# Side-chain swaps in a minibinder for cytochrome c oxidase assembly factor 1-like

The target is cytochrome c oxidase assembly factor 1-like, from Obtectomera.

Target sequence: MPVSTRTLVKIAGWGGLVLSVTGFYLDGKLVDRFRNYDYYKEAIREIRNHRGAVHYLGEPIKDAISKVADIKYTNNEPVSAEYSIPIRGPKGKGDYYFWIVKEGENWVLAKAELELKSKPDERLVILKES

Starting binder: NPSPAEEMEELKREFGIITIIFLAADLGFLLAAYAYNFGEMERNRSRLSPGEIARYQRILDDLRGRIRRTYAELIAAIAELAQ

All structures and binding outcomes here are computed predictions rather than measurements.

## Variant 1: R43E

Taken on its own, R43E is predicted to be roughly binding-neutral. R43, in the binder's first helix, lies near target R6, placing two positive charges together. Glutamate removes that pairing but finds no stable partner, while binder E10 gains a salt bridge to target R33. These favorable-looking changes do not explain the flat result. The starting design remains the current lead.

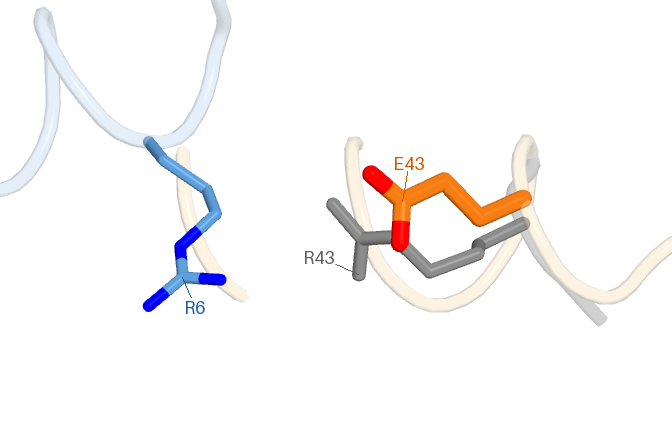
Binder swap R43E beside target R6, with the old side chain in gray, the new one in orange and the target in blue. The close-ups each come from a single predicted structure, whose polar contacts are dashed; some don't hold up in repeat predictions, and the text doesn't count them.

## Variant 2: F22S/F29Y

Predicted engagement of the target wanes sharply with F22S/F29Y. Midway along the first helix, binder F22 rests against target S20, G23 and F24, and binder F29 against target G13, G16 and L17. The variant cannot be placed reliably on the target. Glycines leave shallow hollows in a helix that probably suit phenylalanine rings, so either losing one ring or adding a hydroxyl to the other could be costly. Neither swap is kept.

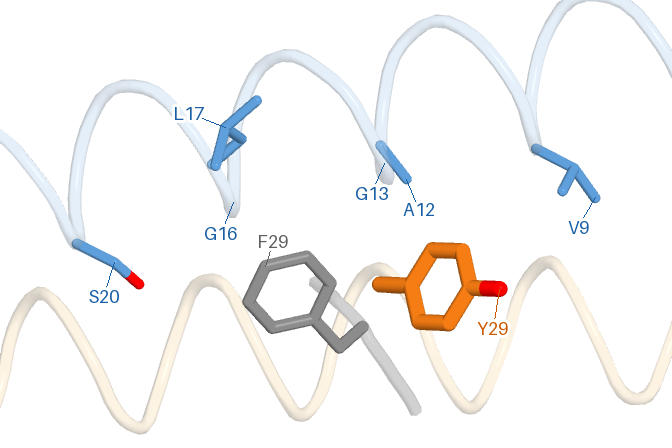
Binder swap F29Y with target V9, A12, G13, G16, L17 and S20.

## Variant 3: E7W

When E7W is introduced into the current lead, modelled binding declines steeply. E7, near the binder's N-terminus, lies against target Y37 and hydrogen-bonds to target Y39. With tryptophan, no dependable complex emerges. The large ring probably fits poorly, and it lacks glutamate's hydrogen-bond-accepting oxygens. The swap is dropped.

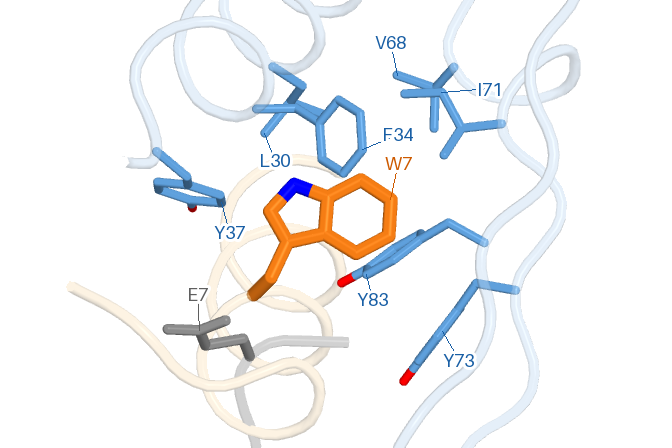
Binder swap E7W with target residues including F34, Y37, Y73 and Y83.

## Variant 4: A5W/A32L

With A5W/A32L, the binder is expected to bind far less tightly. Binder A5 makes a backbone hydrogen bond to target Y73, while binder A32, much farther along the helix, sits against target V9 and A12. The variant's bound position is uncertain. Both swaps enlarge a small residue close to the target, so crowding at either site is plausible. Both alanines stay.

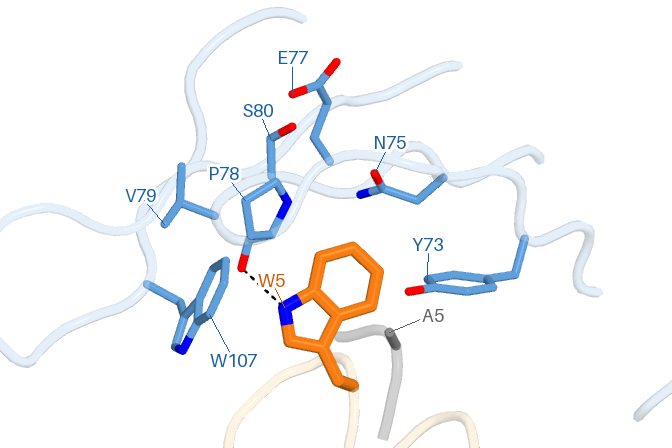
Binder swap A5W with target residues including Y73, N75 and W107.

## Variant 5: P4M

My read on the prediction for P4M is a large loss in affinity. Binder P4 sits at the start of the first helix, against target I100 and W107. Methionine leaves the binder without a well-defined docking arrangement. Proline suits the first turn of a helix and often stacks on aromatic rings, advantages that a flexible chain probably gives up. The lead keeps its proline.

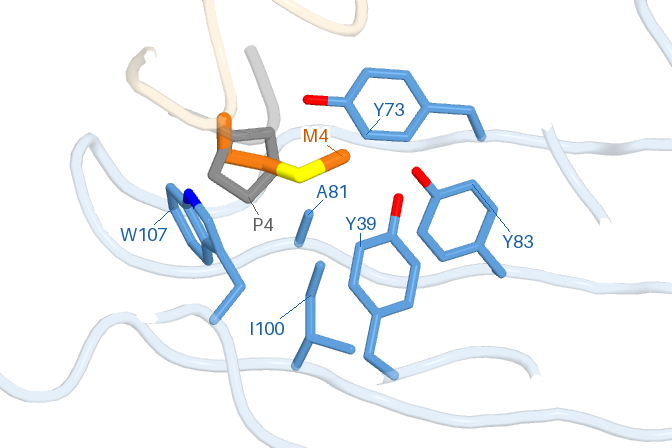
Binder swap P4M with target Y39, Y73, A81, Y83, I100 and W107.

## Variant 6: E7Q

Carrying E7Q, the binder is predicted to attach more firmly. Glutamine keeps both of glutamate's interactions, the contact with target Y37 and the hydrogen bond to target Y39, so the contacts alone do not explain the gain. One possibility is that a neutral amide sheds water more easily than a carboxylate beside these aromatic rings. This variant becomes the current lead.

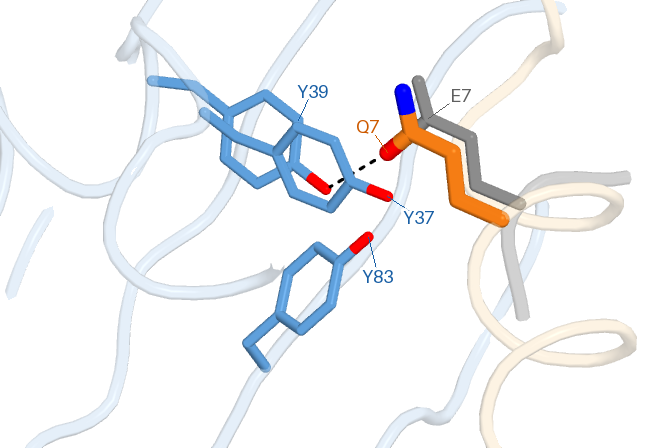
Binder swap E7Q with target Y37, Y39 and Y83.

## Variant 7: G28N/A35L

Taken as a pair, G28N/A35L appears to favor binding in the model. Binder G28 only grazes target A12 and G13, whereas asparagine settles against target G15 and G16. Likewise, binder A35 hardly reaches target T5, L8 and V9, whereas leucine makes solid contact with L8. Elsewhere, binder A25 loses target S20, and binder A32 loses target V9.

The longer side chains seem to fill gaps between the helices, though neither can be credited separately. Both join E7Q in the current lead.

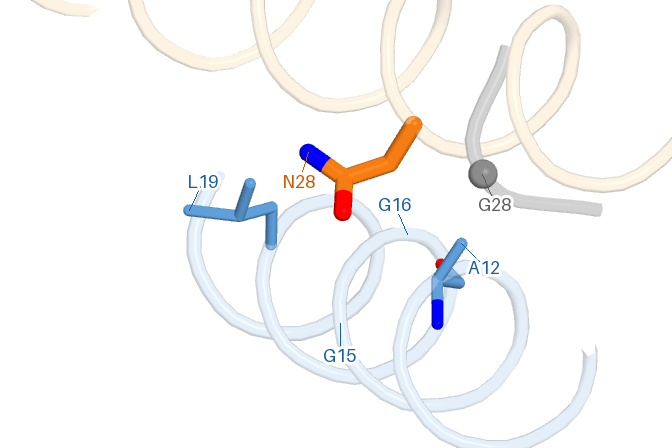
Binder swap G28N with target A12, G15, G16 and L19.

## Variant 8: F15L/I21K

Computed engagement by the F15L/I21K variant falls off sharply. In the lead, binder F15 covers target V68 and A69, and binder I21 meets target L19. No trustworthy bound structure is found after the swaps. Leucine offers less surface than phenylalanine, and lysine brings a charge to a nonpolar contact, so either could be responsible. The lead is unchanged.

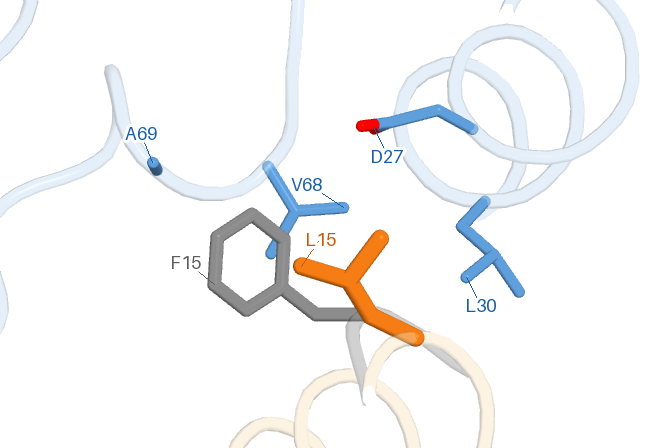
Binder swap F15L with target D27, L30, V68 and A69.

## Variant 9: M8W/F22I

When M8W/F22I enters the current lead, predicted binding declines greatly. Binder M8 only brushes target Y83 in this lead, while tryptophan lies against target I71 and Y73. Isoleucine at binder position 22 keeps target G23 and F24 but loses S20.

The effects spread. Binder F15 gains target D27, and hydrogen bonds form from binder D26 to target S20 and from binder N28 to the backbone of target A12. However, binder I21 leaves target L19, and binder N28 leaves target G15 and G16. The new contacts apparently cannot compensate for a disturbed fit between the helices, and both swaps are discarded.

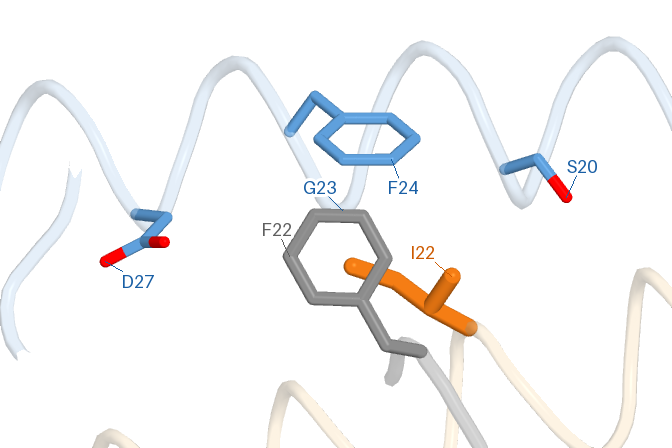
Binder swap F22I with target S20, G23, F24 and D27.

## Variant 10: E10D/F29Y

With E10D/F29Y, binding is expected to be much weaker. Binder position 10 has only marginal contact with target R33, before and after. Binder F29 lies on target G16 and L17, but tyrosine holds no lasting contact. Binder N28 also shifts from target G15 to A12, hydrogen-bonding to its backbone, and binder L35 loses target L8.

Both variants containing F29Y fare badly, which suggests that the hydroxyl is unwelcome, although neither isolates it. The lead stands.

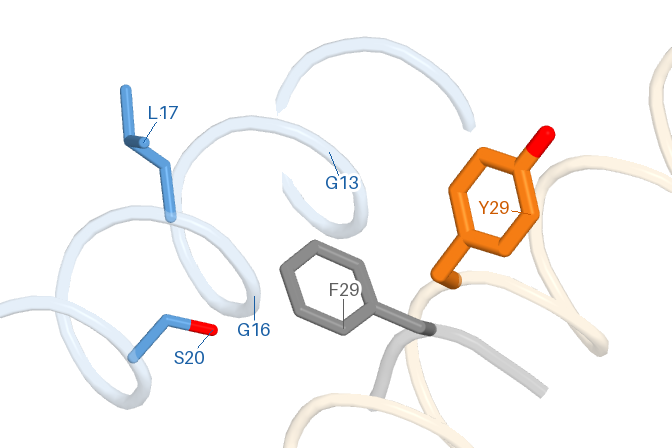
Binder swap F29Y with target G13, G16, L17 and S20.

## Variant 11: A25H/F29L

For A25H/F29L, I read the model as showing a large drop in affinity. In the lead, binder A25 touches target L19, and binder F29 covers target G16 and L17. The variant has no convincing placement. Histidine may be too bulky where the helices approach closely, or leucine may be a poor substitute for a flat ring. Neither is carried forward.

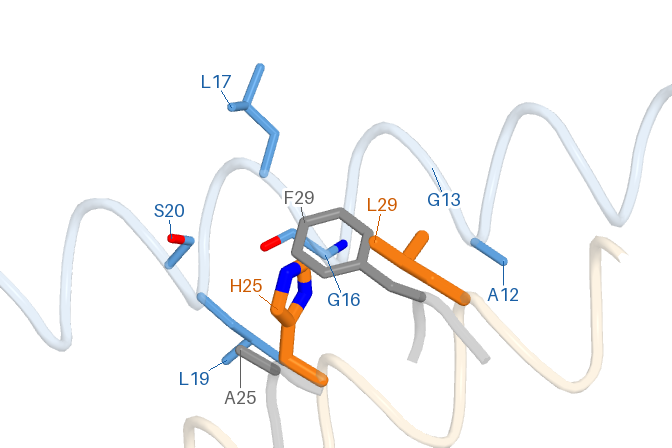
Binder swaps A25H/F29L with target A12, G13, G16, L17, L19 and S20.

## Variant 12: N28I

Carrying N28I, the binder is predicted to hold the target less firmly. Asparagine lies against target G15 and G16, whereas isoleucine contacts target A12. Farther along, binder F29, A32 and L35 lose target L17, A12 and L8, respectively. Isoleucine branches close to the backbone and may push this stretch of helix out of position. Asparagine stays.

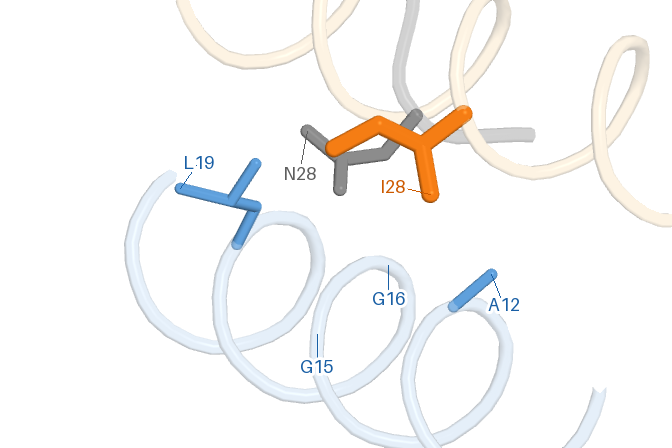
Binder swap N28I with target A12, G15, G16 and L19.

## Variant 13: I18T/R43E

Taken together, the swaps I18T/R43E are predicted to favor binding strongly. Binder I18 contacts target L26, D27 and L30. Threonine gives up L30, keeps the others and adds a hydrogen bond to D27, offering that carboxylate a polar partner. At binder position 43, a salt bridge replaces the like-charge pairing with target R6. Binder M8 also gains target I71, and binder L11 gains target R33 and V68.

R43E alone makes little difference in the starting design, which hints that I18T matters. Yet the salt bridge is absent there, so the credit here cannot be divided. Both swaps enter the current lead.

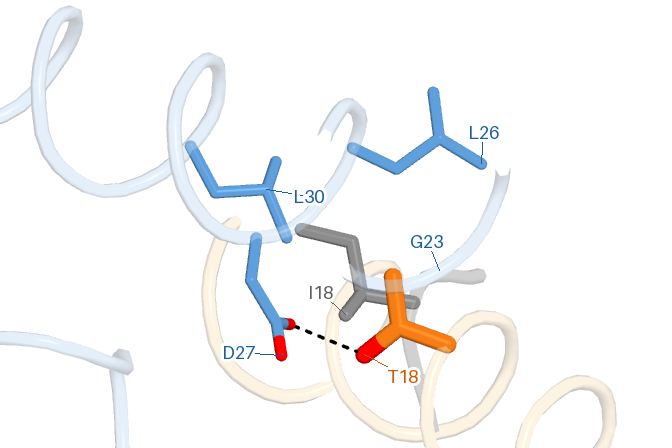
Binder swap I18T with target G23, L26, D27 and L30.

## Variant 14: A5V

Modelled engagement of the target wanes with A5V. Valine preserves alanine's backbone hydrogen bond to target Y73 and adds contact with N75 in a target loop, so the contacts do not account for the loss. Valine's lower helix propensity or greater bulk might. The lead retains alanine.

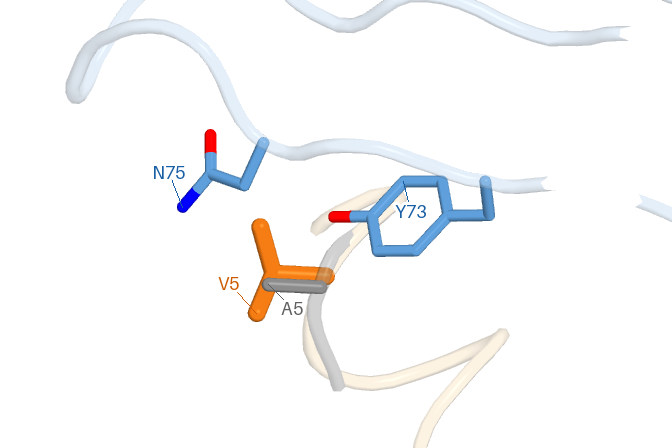
Binder swap A5V with target Y73 and N75.

## Variant 15: A5L/E14V

When A5L/E14V is added to the current lead, computed binding drops steeply. Leucine at binder position 5 loses the backbone hydrogen bond to target Y73 and makes no persistent contact. Valine at binder position 14 still touches target L30 but cannot form glutamate's salt bridge to target R33. Binder K12 gains target Y73, while binder L11 loses target R33 and V68, and binder F15 loses target K67. Either missing polar anchor could underlie the decline, and the pair is set aside.

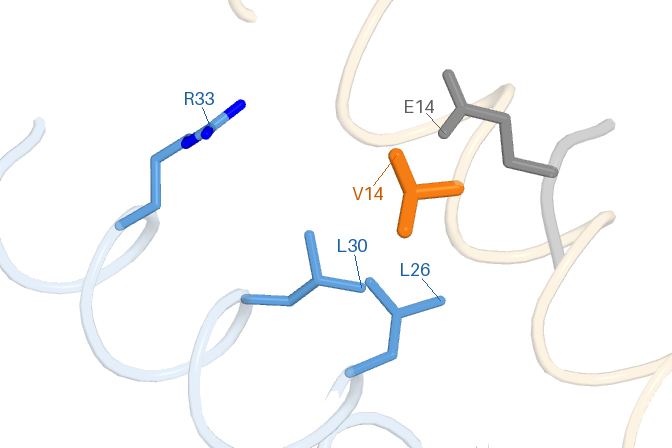
Binder swap E14V with target L26, L30 and R33.

## Variant 16: Q7M/A25Y

With Q7M/A25Y, the binder is expected to bind much less tightly. In the lead, binder Q7 contacts target Y37 and hydrogen-bonds to target Y39, while binder A25 fits against target G16 and L19. The new complex is too uncertain to interpret. Methionine lacks the hydrogen-bonding amide, and tyrosine may overfill a space suited to alanine. The lead takes neither.

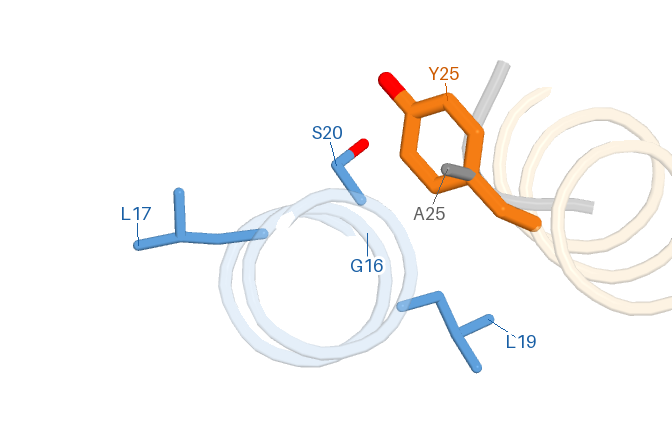
Binder swap A25Y with target G16, L17, L19 and S20.

## Variant 17: E10K/E40L

My read on E10K/E40L is probably no real difference in predicted affinity. Lysine replaces the salt bridge from binder E10 to target R33 with neighboring positive charges. Binder position 40 has no regular target partner as either glutamate or leucine. The bridge may therefore contribute little, unless E40L offsets its loss. The lead stays as it is.

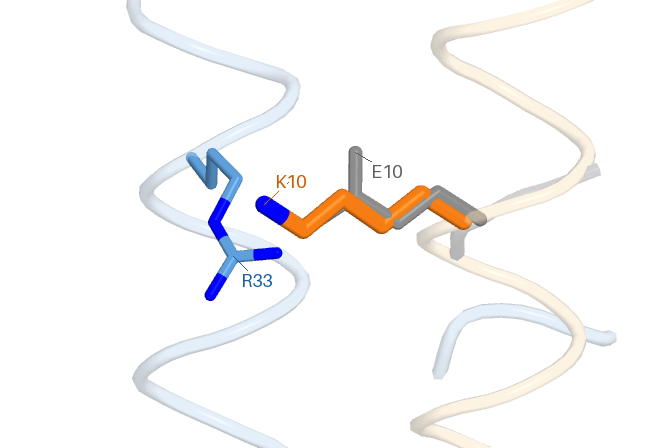
Binder swap E10K with target R33.

## Variant 18: P4M

Carrying P4M, the current lead is predicted to attach far less firmly, echoing the result in the starting design. This time the contacts can be read: methionine keeps proline's partners, target I100 and W107, and adds target A81. However, binder A5 loses its backbone hydrogen bond to target Y73, and binder M8 loses target F34 and I71. Proline probably helps position its neighbors, and it is retained.

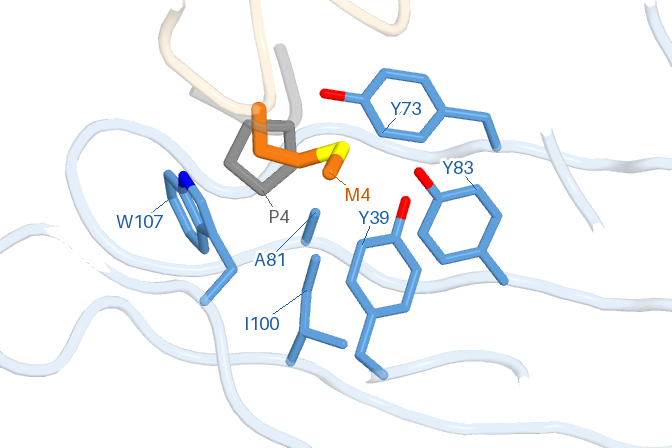
Binder swap P4M among target Y39, Y73, A81, Y83, I100 and W107.

## The final design: E7Q/I18T/G28N/A35L/R43E

The best design overall is variant 13. It is predicted to bind far better than the starting binder, and its interface is modelled with confidence.

Final binder: NPSPAEQMEELKREFGITTIIFLAADLNFLLAAYLYNFGEMEENRSRLSPGEIARYQRILDDLRGRIRRTYAELIAAIAELAQ

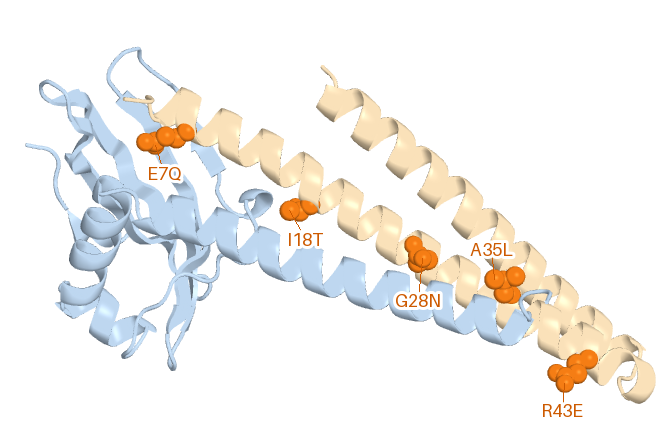
The whole final complex, with the target in pale blue, the binder in pale orange and side chains that differ from the start as orange spheres.

## What this target wants from a binder

The binder's first helix carries the interface. At its N-terminal end, the predictions favor compact residues: binder P4 against target I100 and W107, and binder A5 with its backbone hydrogen-bonded to target Y73. Binder position 7 does best as a neutral glutamine that hydrogen-bonds to target Y39.

Through the middle, the favored design presents nonpolar M8, L11, F15 and I21, with F22, a small A25 and F29 along the target's glycine-rich helix. Polar side chains meet the target's charges, binder E14 pairing with target R33 and binder T18 with target D27. Farther along, binder N28 lies over target G15 and G16, binder A32 meets target A12, binder L35 reaches target L8, and binder E43 bridges to target R6. Many of these preferences rest on paired swaps or on contacts alone, so they are less certain individually.

The predictions argue against methionine at binder position 4, larger residues at 5, tryptophan at 7 and isoleucine at 28. Every variant that replaces F22 or F29, or enlarges A25 or A32, also fares far worse, though always with a second swap present. Overall, they favor a close fit along the helix and well-placed polar partners over added hydrophobic bulk.